Fitting an antibody to a nuclear transport factor 2 family protein

A surface that mixes oily patches with charges asks two things of an antibody: cover the hydrophobic side chains closely, and leave each charged group with either a partner or access to water. This site, on a nuclear transport factor 2 family protein from Actinomycetes, posed that problem with aromatic residues on its strands, a glutamate in a loop and arginines along a helix.

The target sequence was: MSYADLIHRFIDAINDTDAVRRRATIEEILTPDCTYTDPEIAVEGHDALDRAFAALQQRIPPGFRFGLTAPVDAHHHQARFFWRFGDPEAGTPAATGSDVAVFADGRIRHLYAFFDAANS

The starting antibody Fv, made of VH and VL, was: VH: QITLKESGPTLVKPTQTLTLTCTFSGFSINQPFVELSWIRQPPGKALEWLASIFLGISKDYNPSLKSRLTVTKDTSKNQVVLTMTNMDPVDTATYYCARYGVLAIPYWGQGTLVTVSS VL: DIQMTQSPSSLSTSVGDRVTITCRASQDINKALAWYQQKPGKAPKLLIYDATTLQSGVASRFSGSGSGTDFTFTISSLQPEDVATYFCQQTYTEYETFGQGTKLEIK

A model of the two together, with the target as the first chain:
Amino acid sequence: MSYADLIHRFIDAINDTDAVRRRATIEEILTPDCTYTDPEIAVEGHDALDRAFAALQQRIPPGFRFGLTAPVDAHHHQARFFWRFGDPEAGTPAATGSDVAVFADGRIRHLYAFFDAANS
Amino acid sequence: QITLKESGPTLVKPTQTLTLTCTFSGFSINQPFVELSWIRQPPGKALEWLASIFLGISKDYNPSLKSRLTVTKDTSKNQVVLTMTNMDPVDTATYYCARYGVLAIPYWGQGTLVTVSS
Amino acid sequence: DIQMTQSPSSLSTSVGDRVTITCRASQDINKALAWYQQKPGKAPKLLIYDATTLQSGVASRFSGSGSGTDFTFTISSLQPEDVATYFCQQTYTEYETFGQGTKLEIK
Repeated sequence: MSYADLIHRFIDAINDTDAVRRRATIEEILTPDCTYTDPEIAVEGHDALDRAFAALQQRIPPGFRFGLTAPVDAHHHQARFFWRFGDPEAGTPAATGSDVAVFADGRIRHLYAFFDAANS
Repeated sequence: QITLKESGPTLVKPTQTLTLTCTFSGFSINQPFVELSWIRQPPGKALEWLASIFLGISKDYNPSLKSRLTVTKDTSKNQVVLTMTNMDPVDTATYYCARYGVLAIPYWGQGTLVTVSS
Repeated sequence: DIQMTQSPSSLSTSVGDRVTITCRASQDINKALAWYQQKPGKAPKLLIYDATTLQSGVASRFSGSGSGTDFTFTISSLQPEDVATYFCQQTYTEYETFGQGTKLEIK
């Protein structure tokens, strides 16, 4: 599975409201010692990451989804990707941001997320 | 440095409507994936969640108080506003605004004491 | 509606002692629990989230454990500045509920 494929499946997991399928995807594509860090939280491992996704899903308006906005930029054992979040039918996303992923053993080991500032 | 500050009246008469404003500094209330909450604490008692607003479009209210509460966002002023109708002496409390970050509440305002009496 | 029950309601102990506070949820909340410190006249301060994760900038003497319905907050060696009320919060549902608090004092 390519690094770009892993990132596409990661976006699928964030968007997946089926808790069993989401957990299975997380276990398949991320290492057991994975970390995820954004401006608000830092979590380690499959359990904590799955709980963070579940908490986010409770707050998301119906139909809002994450989507990649450019091809995944991968080299060596890292990748950078850009995303939008919002109603796919809307012209303007509710949020945008970027992540860096670090890979090990054919899986995602570390994710570092940054949120773009909203236009005020 | 992220700060939140509550403002509004400190003395309200029974039956009046309370309007409190939370002003944010050090970030925009349009930052994604944060929830802005109102929480109160009666003197010597537990904290009680009142209302939250997420992305300006998802609002939740404490079910026991829902008919009395309205929360709104004013992006141009970087503010969140709480309105609570039909105030009663039992509503005397310190009112906090807070910024919820997915798993917990890392940022709180200093609070404002609102006394409800004749 | 998820009720959070804290014990003890108050605790008096000596500097250097180990402090343990418990919080029980009325239903399984997985690890969706946070711990806060509140000093008199001040806003709450987040110490621990997701039951066990220390908030950035919080001293390492604070820790949390547990899952499901039973949770524990520990101060490994009590310091004078730790005098405060401590309370838990369930974050499992969108309407947040708090424990009634534990007032911690030094003998």

All structures and outcomes here came from computed predictions, with no affinities measured. Each variant was compared with the baseline, the best design up to that point. Numbering runs sequentially along each chain, and antibody residues carry a VH or VL prefix, while target residues have none.

The first variant paired VH R99N with VL N30K, and the modelled interface deteriorated. VH R99 had formed a salt bridge with target E40, which the shorter, neutral asparagine hardly reached. VL K30 lost the asparagine's faint contact with R51. Elsewhere, VH F27 settled against E40 and VH I57 left F64. The broken salt bridge was a plausible cause, though the two substitutions were not separated.

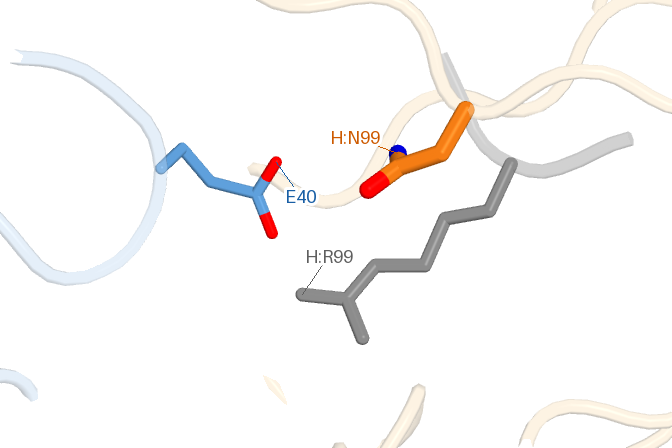
VH R99N near target E40, with the old side chain in gray, the new one in orange and target residues in blue. Here and below, any dashes link polar atoms that lie close in one sampled model; a bond that most other predictions lack is treated as absent in the text.

VL N30E with VL D50Q left the prediction about level. The salt bridge from VL D50 to R51 became a hydrogen bond from glutamine, and VL E30 found no lasting partner where asparagine had grazed R51. A neutral polar group may have been an adequate companion for this arginine.

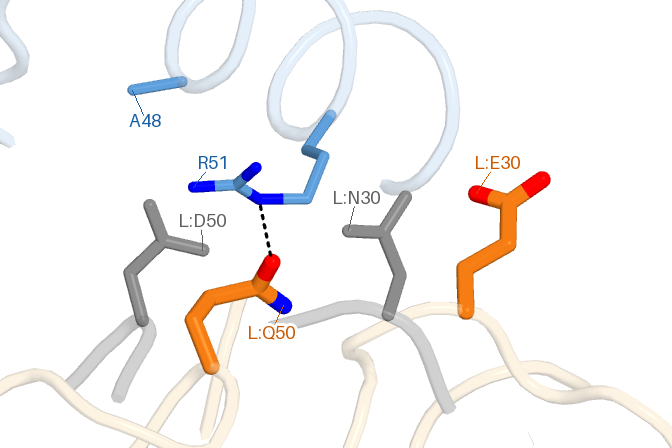
VL D50Q and VL N30E with target A48 and R51.

VL T53V made no appreciable difference. Threonine had only brushed A42, and valine, similar in shape but lacking the hydroxyl, kept no regular contact.

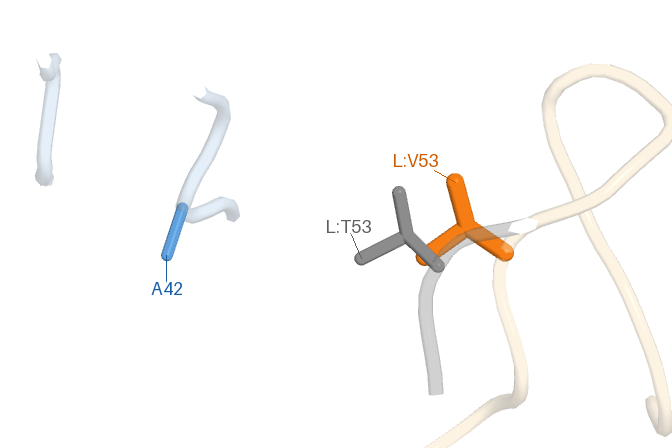
VL T53V beside target A42.

VH V34K was predicted to be neutral. Lysine preserved valine's packing against E40 and added a salt bridge to it. Since VH R99 already paired with that glutamate, another positive charge may have done little more than repay the cost of shedding water.

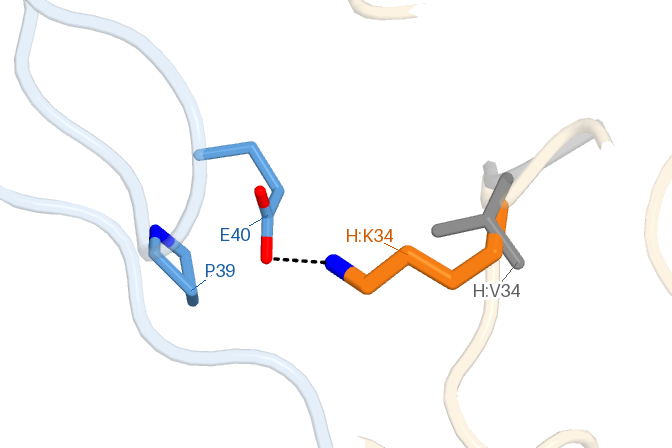
VH V34K with target P39 and E40.

With VL K31Y, the modelled interface held steady. Lysine had rested against R51, bringing like charges close, and tyrosine kept the contact without the charge. The apparent repulsion had perhaps cost little.

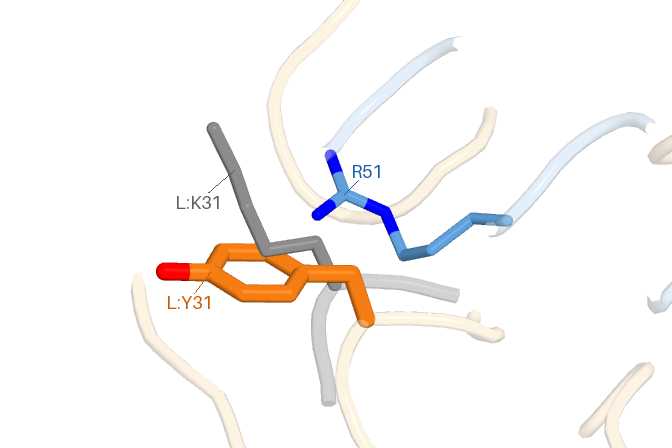
VL K31Y next to target R51.

Combining VH F54Y with VL K31E brought a large predicted loss. In the baseline, VH F54 lay against R59 and I60, and VL K31 against R51. The variant could not be placed reliably on the target, so there were no trustworthy new contacts to explain the result, however attractive a glutamate near an arginine looked on paper.

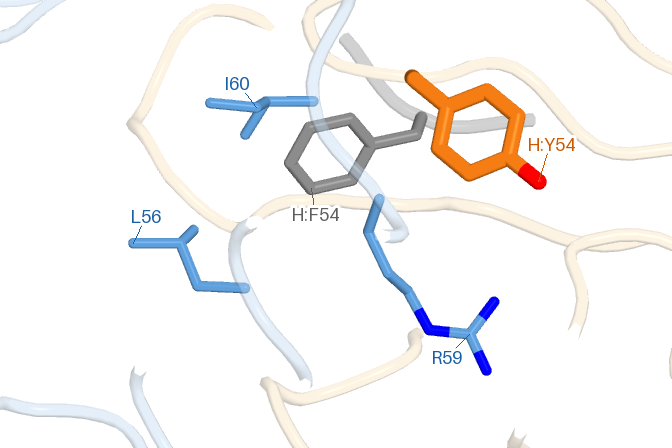
VH F54Y with target L56, R59 and I60.

The framework substitution VL Y49L was expected neither to help nor to hurt. Tyrosine had hydrogen-bonded to the backbone of A42, whereas leucine had no hydroxyl to offer and no persistent contact. That bond appeared dispensable.

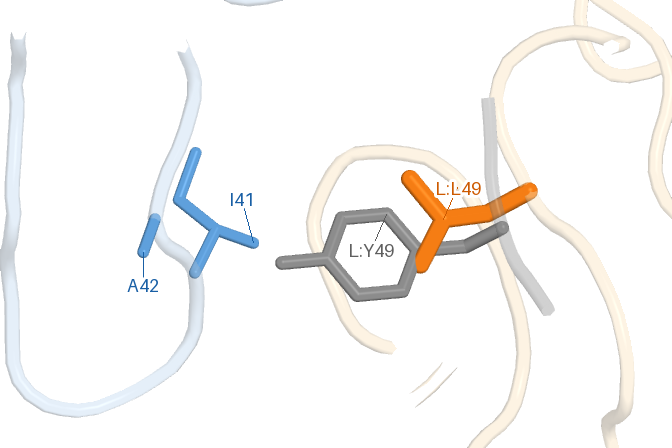
VL Y49L near target I41 and A42.

VH F54Y alone came out roughly even with the baseline. The ring stayed against R59 but left I60, while the backbone of VH V102 gained a hydrogen bond to R59. The earlier large loss therefore probably arose from VL K31E or from the combination.

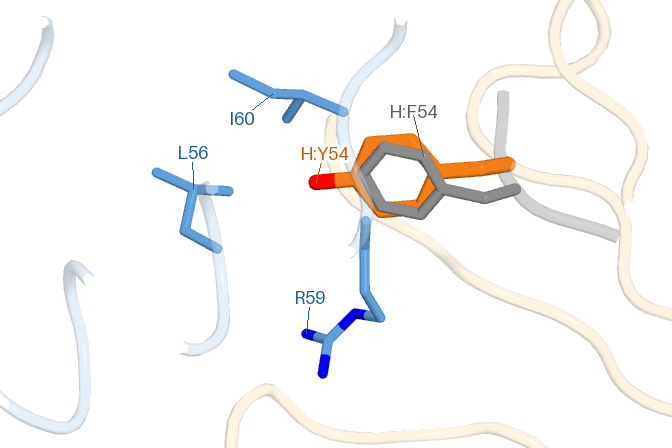
VH F54Y alongside target L56, R59 and I60.

VL Y49I had little predicted effect. Like leucine, isoleucine gave up the hydrogen bond to A42 and put nothing steady in its place, again suggesting that the interface did not depend on it.

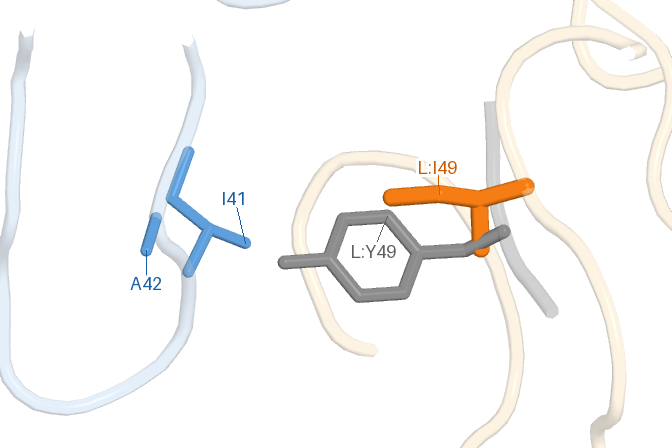
VL Y49I near target I41 and A42.

VH R99G was expected to hurt. Glycine removed the salt bridge to E40 and made no sustained contact. VH F33 also lost its packing with A95, as did VH Y100 with R59, while the charge of VL K31 no longer sat close to R51. This single substitution isolated the value of VH R99, and both replacements were consistent with a need for its long, positive side chain.

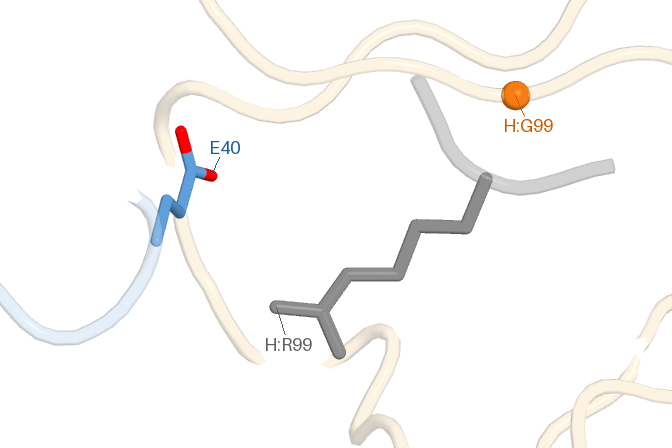
VH R99G opposite target E40.

VH G101F produced neither a predicted gain nor a loss. Where glycine had skimmed E40, phenylalanine pressed against D38, E40, I41 and F115. Covering acidic groups with a nonpolar ring may have offset the extra packing.

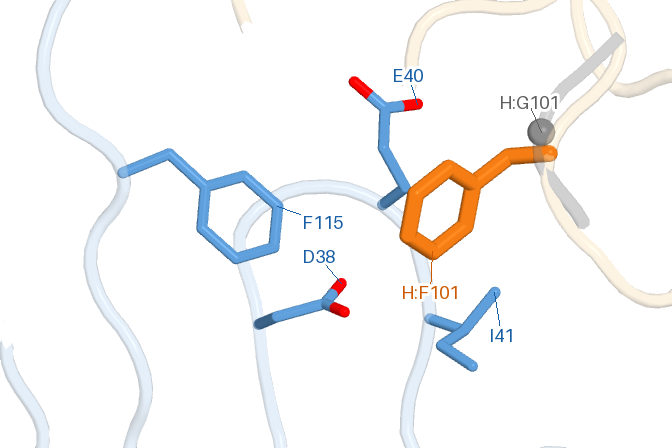
VH G101F among target D38, E40, I41 and F115.

After VH I57M, the prediction was much the same. Isoleucine had nestled against P61 and F64, but methionine only grazed F64, and VH Y100 lost its hydrogen bond to R59. These contacts seemed to matter little, and the starting design remained the baseline.

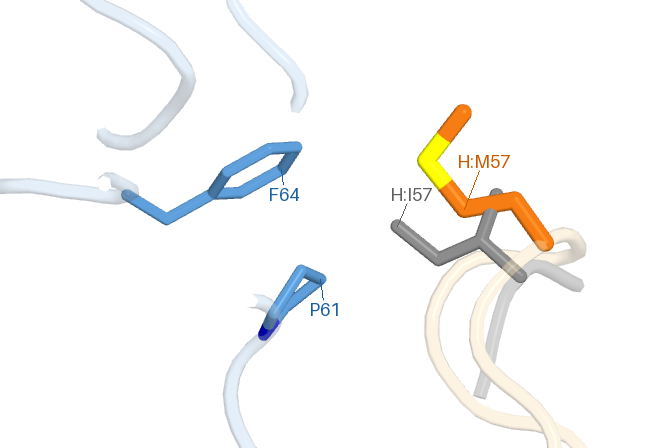
VH I57M with target P61 and F64.

VH G101N improved the modelled interface and was carried forward. Asparagine turned glycine's marginal contact into packing against E40 and I41. Phenylalanine had touched more of the target without benefit, so a smaller, polar side chain probably suited this partly charged spot better.

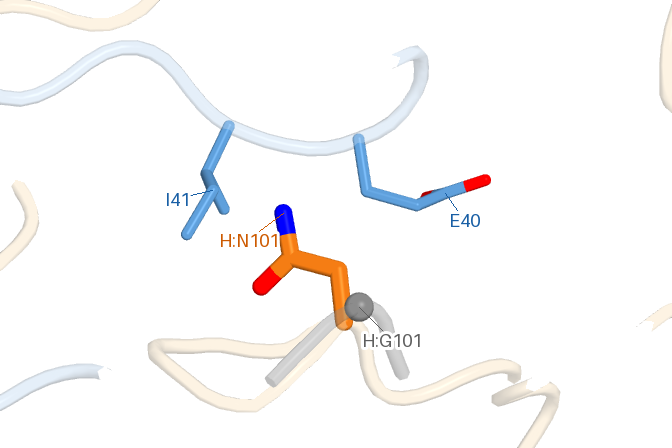
VH G101N beside target E40 and I41.

VL E94K gave a predicted gain and joined the baseline. Both glutamate and lysine made only glancing contact with Q58 and R59, so the contacts did not explain it. Simple charge matching with R59 would have suggested the opposite result.

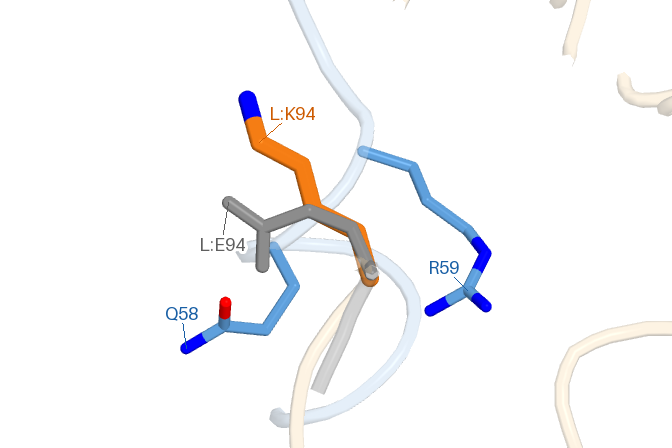
VL E94K near target Q58 and R59.

VL E96L left the modelled interface on a par with the baseline and was not kept. Glutamate had formed a salt bridge with R59, which leucine scarcely touched. VH E35, paired with R59 in the starting design, may have made this bridge redundant.

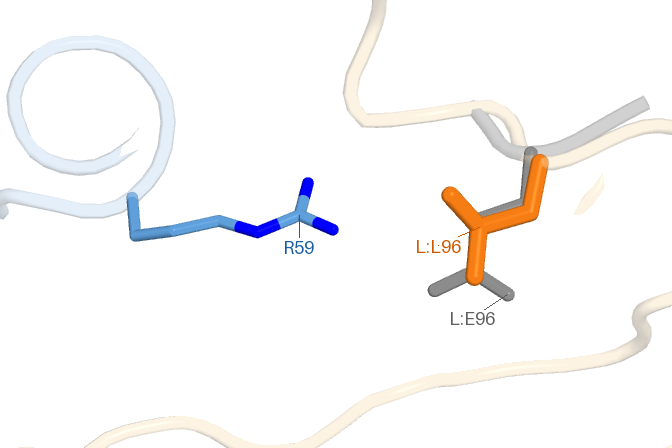
VL E96L next to target R59.

Together, VH L55H and VH Y100G were expected to help, and both were kept. Histidine retained leucine's packing against F85 and also reached A94, hydrogen-bonding to its backbone. Glycine gave up tyrosine's packing and hydrogen bond with R59 and merely brushed E40. Around them, VH V34 gained packing with E40, VH F54 traded I60 for L56, VH S58 hydrogen-bonded to the backbone of R59, and VH I57 left F64. A new polar anchor and the removal of a bulky ring may have let the loops settle differently, but neither substitution was tested alone.

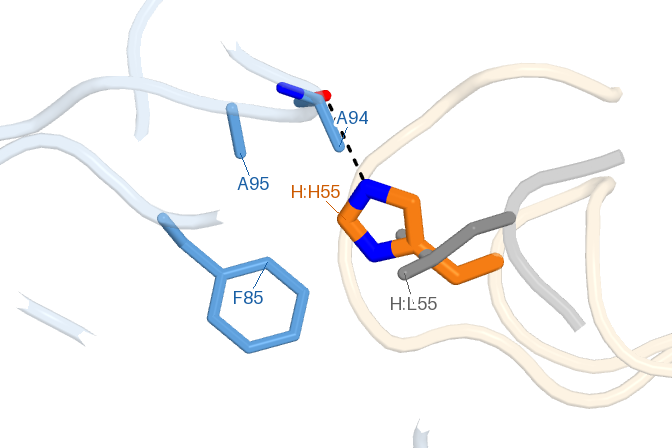
VH L55H with target F85, A94 and A95.

The best design thus carried VH L55H, VH Y100G, VH G101N and VL E94K, which together gave a large predicted gain over the start and a confidently modelled interface.

Its sequence was: VH: QITLKESGPTLVKPTQTLTLTCTFSGFSINQPFVELSWIRQPPGKALEWLASIFHGISKDYNPSLKSRLTVTKDTSKNQVVLTMTNMDPVDTATYYCARGNVLAIPYWGQGTLVTVSS VL: DIQMTQSPSSLSTSVGDRVTITCRASQDINKALAWYQQKPGKAPKLLIYDATTLQSGVASRFSGSGSGTDFTFTISSLQPEDVATYFCQQTYTKYETFGQGTKLEIK

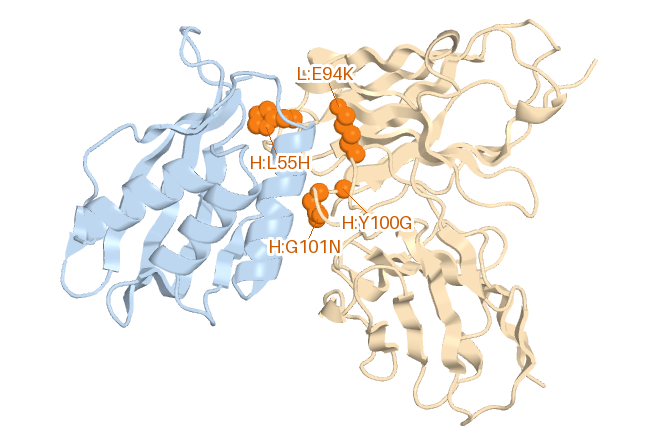
The whole final complex, with the target in pale blue, the antibody in pale orange and side chains that differ from the start as orange spheres.

The predictions favored a hydrophobic core with polar support. In the final model, VH F33 sat among L56, F66, W83, F85, A95 and F115, with VH P32 alongside, while VH V102 and VH L103 covered I41 and the helix. These positions were never varied, so their importance was inferred from contacts alone. The clearest tested preference was for arginine at VH 99, facing E40. VH E35 and VL E96 paired with R59, and VL D50 with R51, although each VL acid could be replaced without a predicted loss.

Around that core, the predictions favored a modest polar side chain at VH 101, where asparagine ultimately hydrogen-bonded to the backbone of E40, and histidine at VH 55 together with glycine at VH 100. They also preferred lysine at VL 94, which ended up against R59 with its backbone hydrogen-bonded to Q58. Extra bulk or an extra salt bridge was no guarantee of a gain. The changes they argued against were removing VH R99 and introducing glutamate at VL 31, at least alongside VH F54Y.